# Designing a nanobody against DNA polymerase III subunit chi, one trial at a time

The target is DNA polymerase III subunit chi, from an unclassified member of the Nitrosomonadales.

Target, numbered along the chain shown: MTNIQFIFNVSDKQDLIYQIIVSSFKKNRASLTLFDNKELMNNLSGMLWRNDKASFLPHLTNQSSAINKICLSDYEVKLMDDILINTTNKKIEGFGRYLKLYELVGLDEYERSNARERYTFYKDCGYKLDAIEHSQIIL

Starting nanobody, also numbered straight along its chain: QVQLVESGGGLVQAGGSLRLSCAASGSTFGSYVVGWYRQAPGKQRELVAAINSNGRTYYADSVKGRFTLSRDNAKNTVYLQMNSLKPEDTAVYYCNVMSWEDYWGQGTQVTVSS

Backbone model:
Amino acid sequence: MTNIQFIFNVSDKQDLIYQIIVSSFKKNRASLTLFDNKELMNNLSGMLWRNDKASFLPHLTNQSSAINKICLSDYEVKLMDDILINTTNKKIEGFGRYLKLYELVGLDEYERSNARERYTFYKDCGYKLDAIEHSQIIL
Amino acid sequence: QVQLVESGGGLVQAGGSLRLSCAASGSTFGSYVVGWYRQAPGKQRELVAAINSNGRTYYADSVKGRFTLSRDNAKNTVYLQMNSLKPEDTAVYYCNVMSWEDYWGQGTQVTVSS
Repeated sequence: MTNIQFIFNVSDKQDLIYQIIVSSFKKNRASLTLFDNKELMNNLSGMLWRNDKASFLPHLTNQSSAINKICLSDYEVKLMDDILINTTNKKIEGFGRYLKLYELVGLDEYERSNARERYTFYKDCGYKLDAIEHSQIIL
Repeated sequence: QVQLVESGGGLVQAGGSLRLSCAASGSTFGSYVVGWYRQAPGKQRELVAAINSNGRTYYADSVKGRFTLSRDNAKNTVYLQMNSLKPEDTAVYYCNVMSWEDYWGQGTQVTVSS
């Protein structure tokens, strides 16, 4: 059953997403990050290809493969598993096939309110979940 | 339950300054982010500035360079120094303890006349 972690008060989603992807990659886990706009996705893609924090991290955008461990997409793609990183304001229909779901919540009031609705939904369904402030997270 | 008391609002001429205060009672801010939001008539409430327990700050682009948020943990109080005020800064300003469940003050009116 999917383990769900809300991380809230995230002021820099780009940096947090990068840290989750790197941590997951080091543990040999596949990850899919879902975006609700292309600007953040493109910025993160550039960050993964640059050699400014370790090495190049090969990834696919808006598609998946059995070989690539990292996928960035603005829609759900098939054949991804292990880790789902939701950066959108939407509930992801296919979330239940993943081992771990990260729900990233910024500082905006609407975003926080919307995230609490998803939290309540998961809790009412009986998923193991927790909400932790970004400054307290250990990856 | 946290109770929040905002103060320092008022009427000021454009280019002037105000200092808002938010003091917590009944409990401490703890390790949570404390934010200032504002709501102008007919607009959605928007985040203006936030500060975490380590003193790291966030500012909306519209107030960067003009507003400074600081935290006095000994007094369990946060301060929003507002300089170079503009008529578009006119709003009710709300203090918020940004736990998983938000805790809001009643707000303090800031009016900037031209």

Every structure and every binding outcome described here was computed; none was measured.

## Trial 1: S99N and W100R

Against the target, S99N with W100R is predicted to make for a worse binder. Both residues sit in CDR3, the longest of the nanobody's variable loops. One swap enlarges a small polar side chain; the other trades a broad aromatic ring for a positive charge. The model cannot settle on a placement before or after, so no contacts are available to explain the drop. The starting design remains the reference.

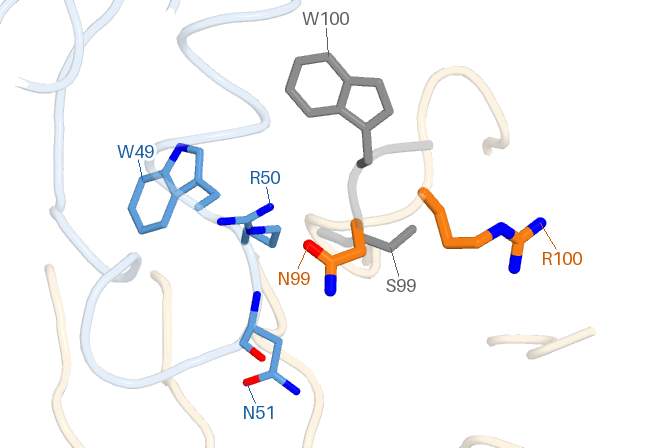
Trial 1, S99N and W100R, with the old binder laid onto the new pose: old side chains gray, new ones orange, and the target's Trp49, Arg50 and Asn51 blue. These views use one predicted model apiece and draw its polar contacts as dashes; a bond that most other predictions lack is treated as absent in the text.

## Trial 2: S99T

Result for S99T, a lone substitution in CDR3. Predicted outcome: a gain of affinity. Threonine is serine plus one methyl group. The starting design has no reliable placement, whereas the new one does, with the backbone of Thr99 hydrogen-bonded to the target's Arg112. Since the backbone makes that bond, the contacts do not show what the extra methyl contributes. S99T is carried forward into the reference.

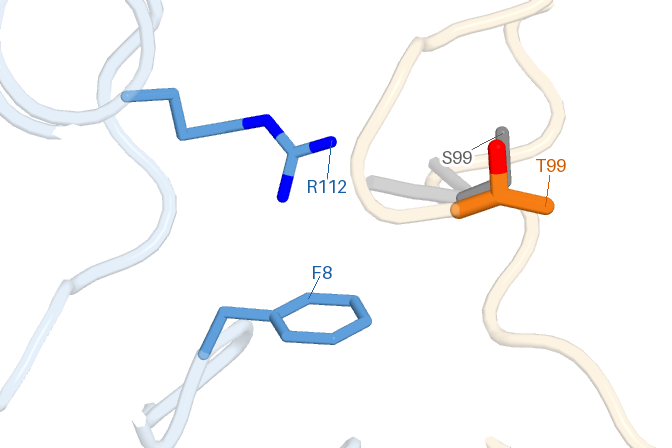
Trial 2, S99T, with the target's Phe8 and Arg112.

## Trial 3: E101N and D102L

For E101N with D102L, the model expects binding to fall. In the reference, the CDR3 residue Asp102 forms salt bridges with the target's Arg112 and Arg116, while its neighbor Glu101 only grazes Arg116. Asn101 does much the same as Glu101, but Leu102 makes only slight contact with Glu109 and Arg112. Framework contacts vanish too: Tyr37's hydrogen bond to the backbone of Leu107, Arg45's salt bridge with Glu109, and Trp104's packing on Glu109. A likely factor is that leucine has no charge to offer the arginines, though the pair was not separated. The reference is unchanged.

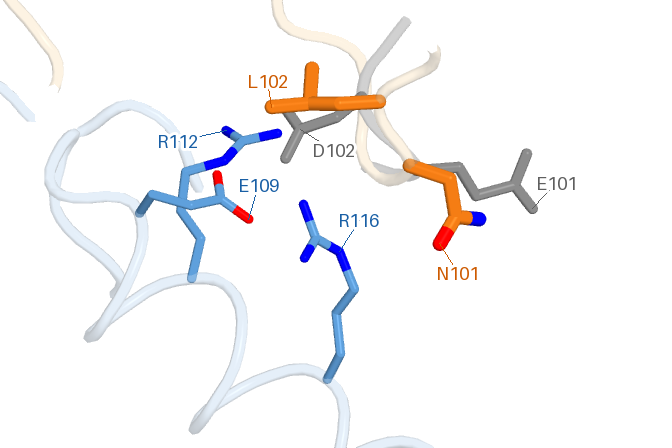
Trial 3, E101N and D102L, with the target's Glu109, Arg112 and Arg116.

## Trial 4: S31G and S53N

Adding S31G and S53N to the binder should make binding weaker, by the model's estimate. Ser31, in CDR1, has a marginal contact with the target's Gln136; Gly31 has an equally marginal one with Glu133. Position 53, in CDR2, has no lasting contact either way. Nearby, the binder's Tyr32 gains packing on Phe8 while Val33 loses its packing on Glu133. These small shifts do not clearly explain the result. Neither substitution is kept.

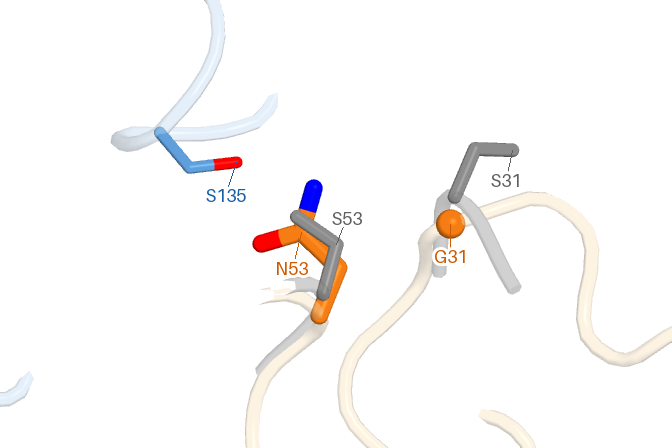
Trial 4, S31G and S53N, with the target's Ser135.

## Trial 5: V33I and T99Y

Against the target, V33I with T99Y is predicted to make for a far worse binder. Val33, in CDR1, packs on the target's Glu133, and Thr99 supplies the backbone hydrogen bond to Arg112. With both changed, the model loses its reliable placement altogether. Isoleucine is a modest enlargement of valine, while tyrosine is much bulkier than threonine, so crowding at 99 is the more natural suspect. The trial cannot prove it. The reference stands.

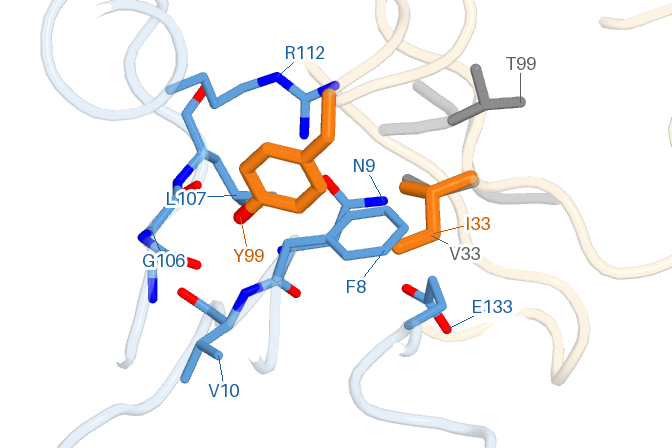
Trial 5, V33I and T99Y, with the variant laid onto the earlier design's pose and the target's Phe8, Asn9, Val10, Val105, Gly106, Leu107, Arg112 and Glu133.

## Trial 6: Y58I and E101P

Result for Y58I with E101P. Predicted outcome: a gain of affinity. Tyr58, in CDR2, packs on the target's Leu107, and Ile58 does the same; a greasy side chain plausibly suits that greasy neighbor. Pro101 gives up Glu101's faint contact with Arg116. Elsewhere the trade is mixed. Tyr37 and Asn96 gain hydrogen bonds to Arg112 and Trp100 packs on Val105, while Val33's packing, Arg45's salt bridge and Thr99's backbone bond disappear. Both substitutions enter the reference, their shares unresolved.

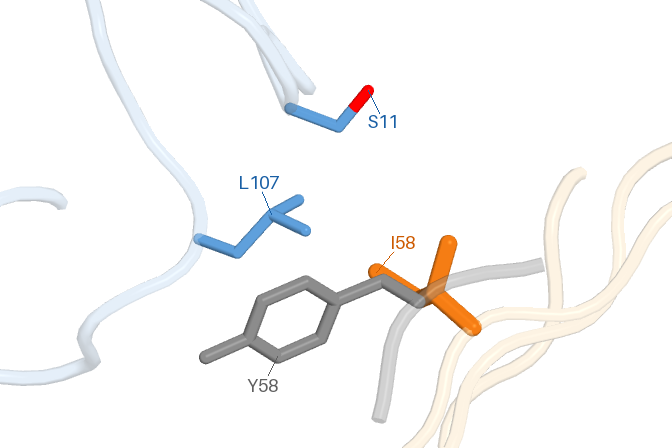
Trial 6, showing Y58I with the target's Ser11 and Leu107.

## Trial 7: V33M and R56K

For V33M with R56K, the model expects binding to rise. In the current reference, Val33 only brushes the target's Asn9 and Glu133. Met33 packs on Asn9 and Leu107, and its backbone hydrogen-bonds to Glu133. Methionine's longer hydrophobic side chain probably helps it reach them. Position 56, in CDR2, has no lasting contact as arginine or lysine. Arg45 also regains its salt bridge with Glu109, and Asp102 no longer sits near that like-charged residue. Both substitutions are carried forward.

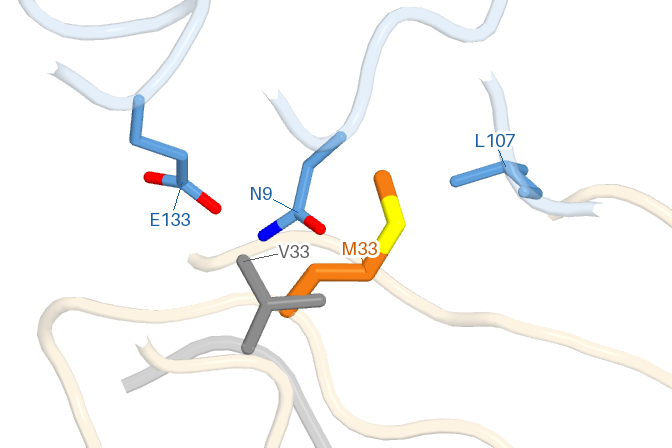
Trial 7, showing V33M with the target's Asn9, Leu107 and Glu133.

## Trial 8: Y32N and P101V

Adding Y32N and P101V to the binder should make binding tighter, the model predicts. Tyr32, in CDR1, packs on the target's Phe8 and Glu133; Asn32 has no lasting contact. Val101 touches Arg116 as lightly as Pro101 did. The gains lie in CDR3, where the backbones of Thr99 and Trp100 hydrogen-bond to Arg112 and Arg116. Met33's backbone bond, Asn96's bond to Arg112 and Trp100's packing on Val105 are lost. The new backbone bonds may outweigh the losses, but the contacts do not settle it. Both substitutions join the reference.

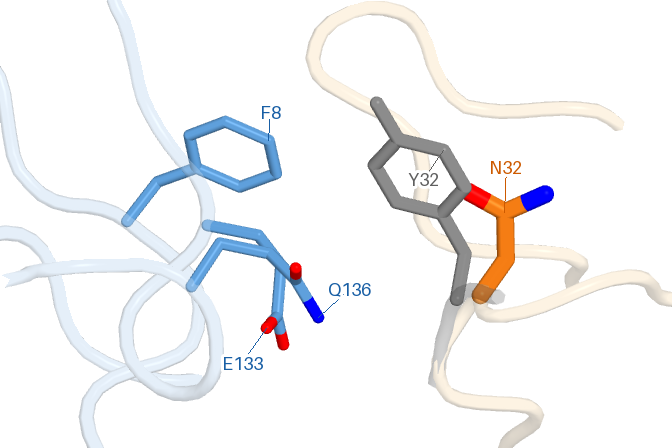
Trial 8, showing Y32N with the target's Phe8, Glu133 and Gln136.

## Trial 9: G30S and N54G

Against the target, G30S with N54G is predicted to make for an essentially unchanged binder. Position 30 is in CDR1 and position 54 in CDR2, and neither has a lasting contact before or after. Swapping small or polar residues away from the interface plausibly matters little. The reference keeps Gly30 and Asn54.

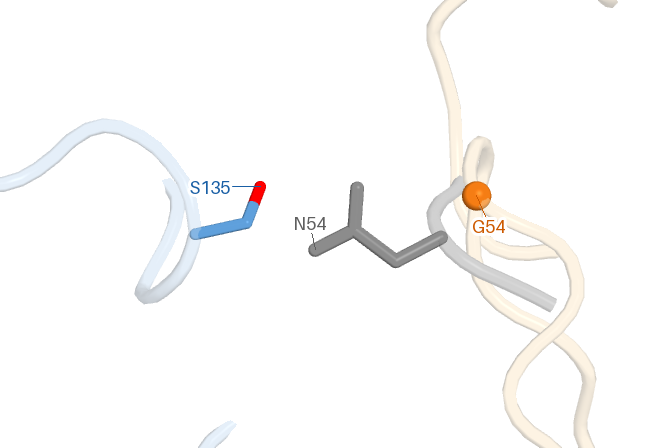
Trial 9, showing N54G with the target's Ser135.

## Trial 10: N54S and M98L

Result for N54S with M98L. Predicted outcome: about the same affinity. Position 54 again has no lasting contact. In CDR3, Met98 packs on the target's Asn9 and Leu107, and its backbone hydrogen-bonds to Asn9. Leu98 keeps that backbone bond but packs on Arg112 instead. The two side chains are both hydrophobic and similar in size, which probably makes the exchange an even one. The reference is unchanged.

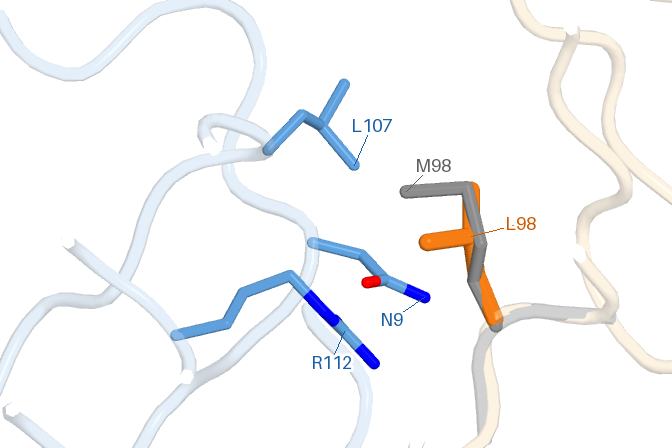
Trial 10, showing M98L with the target's Asn9, Leu107 and Arg112.

## Trial 11: S31K and S53A

For S31K with S53A, the model expects binding to hold roughly steady. One substitution adds a positive charge in CDR1, and the other strips a hydroxyl from CDR2. Neither position has a lasting contact with the target in either version, so there is little for the new chemistry to act on. The reference retains both serines.

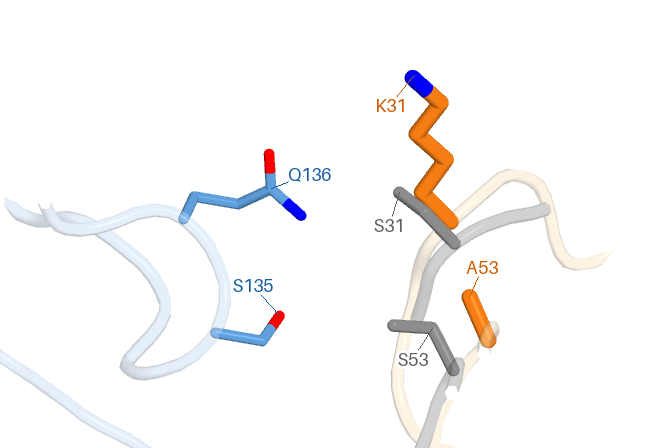
Trial 11, S31K and S53A, with the target's Ser135 and Gln136.

## Trial 12: N32V and D102G

Adding N32V and D102G to the binder should make binding little different, according to the model. Val32 packs on the target's Glu133, where Asn32 has no lasting contact. Gly102 loses Asp102's salt bridges and merely grazes Arg112 and Arg116. Arg45's contacts with Glu109 and Met98's packing on Leu107 also go, while Ser31 bonds to Gln136, Met33's backbone to Glu133 and Tyr37 to Arg112. The gains perhaps offset the losses. The reference keeps Asn32 and Asp102.

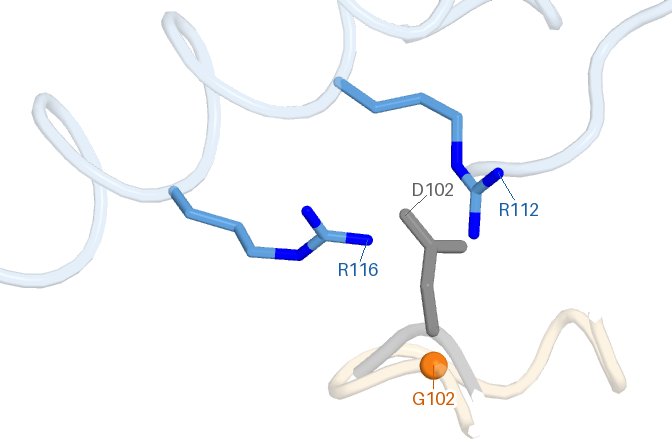
Trial 12, showing D102G with the target's Arg112 and Arg116.

## Trial 13: W100G and D102G

Against the target, W100G with D102G is predicted to make for a far worse binder. Trp100 packs on the target's Phe6, Phe8, Ala115, Arg116, Tyr119 and Ala131, and its backbone hydrogen-bonds to Arg116. Once both residues are glycine, no reliable placement remains. Gly102 is tolerated alongside Val32 in trial 12, so the missing aromatic side chain is the likelier cause, though not an isolated one. The reference stands.

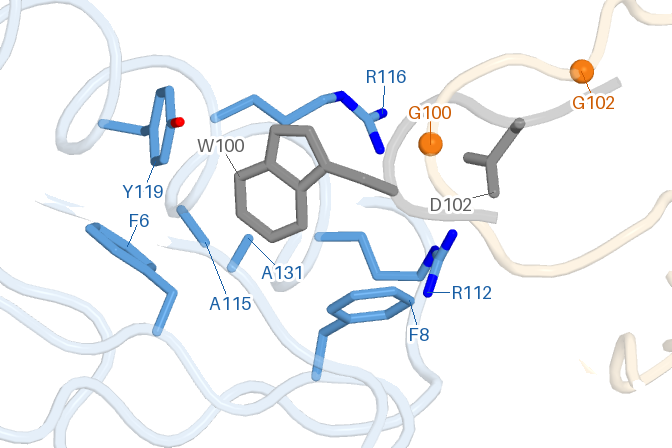
Trial 13, W100G and D102G, with the variant laid onto the earlier design's pose and the target's Phe6, Phe8, Arg112, Ala115, Arg116, Tyr119 and Ala131.

## Trial 14: T28N

Result for T28N, a lone substitution in CDR1. Predicted outcome: almost no change in affinity. Threonine and asparagine are both uncharged and polar, and neither has a lasting contact with the target here. That distance from the interface probably accounts for the result. The reference keeps Thr28.

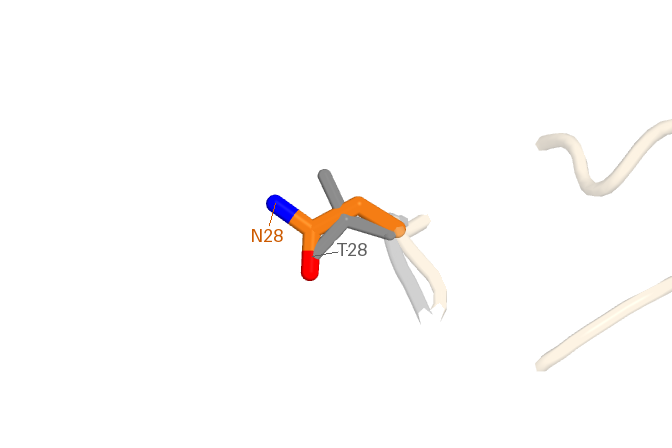
Trial 14, T28N, where no target residue is close enough to be drawn.

## Trial 15: T99F and W100L

For T99F with W100L, the model expects binding to fall sharply. Thr99 provides a backbone hydrogen bond to the target's Arg112, and Trp100 packs across the surface built around Phe6, Phe8 and Tyr119. The double variant has no dependable placement. Leucine is hydrophobic but smaller than tryptophan and not aromatic, so greasiness alone may not be enough at 100. Bulk at 99 could equally be to blame. Neither change is kept.

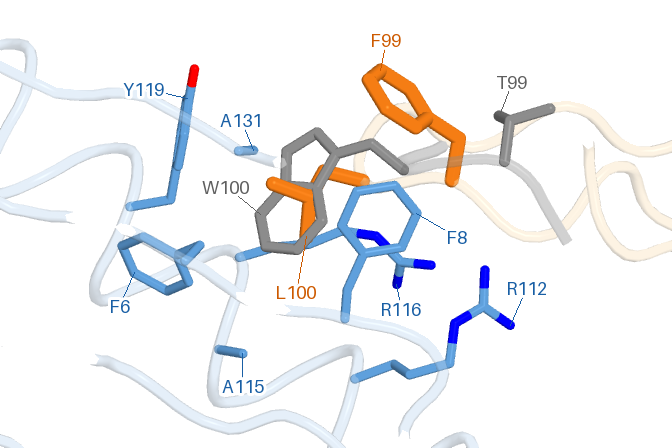
Trial 15, T99F and W100L, with the target's Phe6, Phe8, Arg112, Ala115, Arg116, Tyr119 and Ala131.

## Trial 16: S53T and N54Y

Adding S53T and N54Y to the binder should make binding no different to speak of, in the model's view. Thr53, like Ser53, has no lasting contact. Tyr54 reaches the target's Ser135 and Gln136, but only marginally. Such a slight touch probably adds little, even from a large aromatic residue. The reference keeps Ser53 and Asn54.

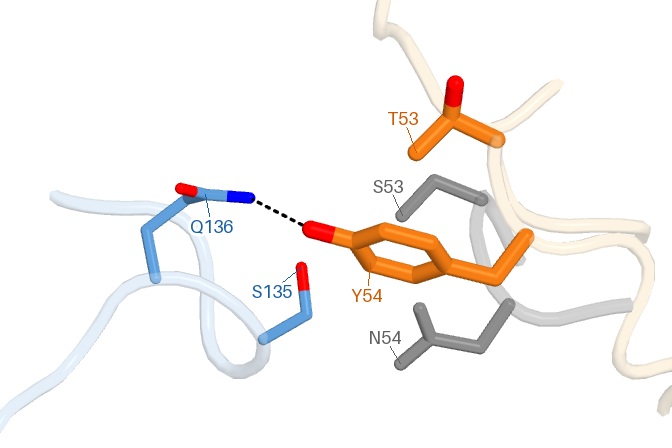
Trial 16, S53T and N54Y, with the target's Ser135 and Gln136.

## Trial 17: M33H and I58L

Against the target, M33H with I58L is predicted to make for a far worse binder. Met33 packs on the target's Asn9, and Ile58 packs on Ser11 and Leu107. The variant loses its reliable placement. Leucine is as greasy as isoleucine, while histidine is more polar than methionine, which makes position 33 the likelier weak point. The two are never tested apart. The reference is unchanged.

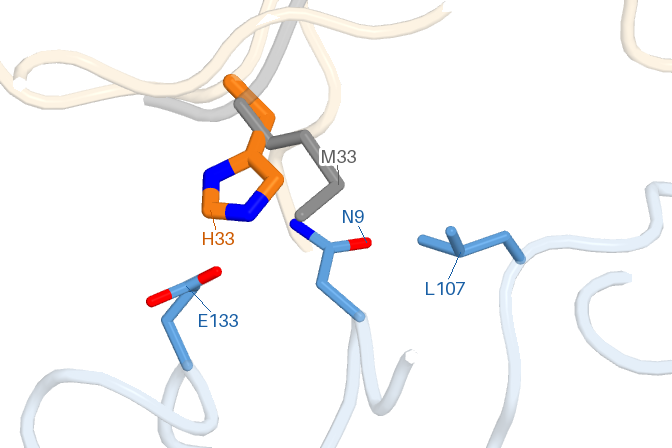
Trial 17, showing M33H with the target's Asn9, Leu107 and Glu133.

## Trial 18: M98W

Result for M98W, a lone substitution in CDR3. Predicted outcome: a large loss of affinity. Trp98 keeps the backbone bond to the target's Asn9 and packs on Phe8, Val105, Arg112 and Arg116. Met33's backbone bonds to Glu133, and Tyr37 and Asn96 bond to Arg112. Yet Thr99's backbone bond and Asp102's salt bridge, both to Arg112, are lost. The bulky ring may disturb its CDR3 neighbors, at a cost the added contacts do not repay. Met98 stays.

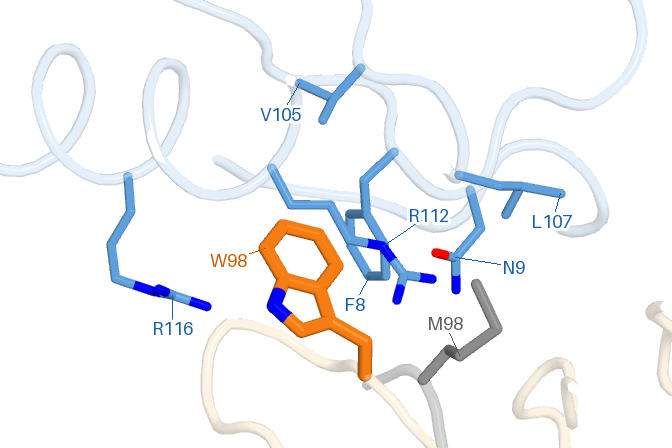
Trial 18, M98W, with the target's Phe8, Asn9, Val105, Leu107, Arg112 and Arg116.

## The best design

The best design overall is the reference reached in trial 8. It carries Y32N, V33M, R56K, Y58I, S99T and E101V relative to the start, and is predicted to bind far better.

Final nanobody: QVQLVESGGGLVQAGGSLRLSCAASGSTFGSNMVGWYRQAPGKQRELVAAINSNGKTIYADSVKGRFTLSRDNAKNTVYLQMNSLKPEDTAVYYCNVMTWVDYWGQGTQVTVSS

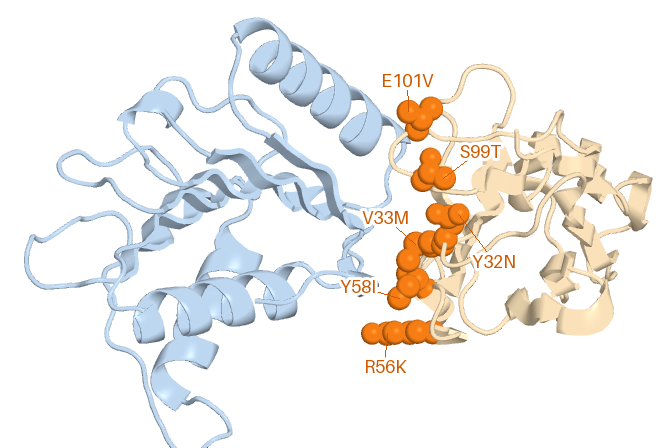
The whole final complex, with the target pale blue, the binder pale orange, and the side chains that differ from the start shown as orange spheres.

## What this target wants from a binder

The predictions favor a large aromatic side chain at position 100, set against the target's Phe6, Phe8 and Tyr119. Arginine, glycine and leucine there all accompany losses, though always with a second substitution.

Beside it, position 99 favors threonine, which improves on serine by itself. Tyrosine and phenylalanine appear only in failing pairs, so bulk there is best avoided. Position 98 suits a mid-sized hydrophobic residue: methionine works, leucine looks equivalent, and tryptophan alone is strongly disfavored.

Around the target's Asn9, Ser11 and Leu107, the favored residues are hydrophobic: methionine at 33 and isoleucine at 58. Histidine at 33 is a risk, though it was tried only together with leucine at 58.

Charge matters at the edges. Asp102 pairs with the target's Arg112 and Arg116, and the framework's Arg45 with Glu109. Leucine at 102 appears in a losing pair, yet glycine is tolerated beside Val32, so the acid is useful rather than essential. Tyr37, Leu47 and Trp104 add framework contacts worth preserving.

Positions 28, 30, 53 and 54 have little lasting contact and mostly tolerate change. Position 31 accepts lysine, but glycine there, paired with asparagine at 53, is predicted to be worse. The predictions favor leaving these outer positions alone and protecting the CDR3 core.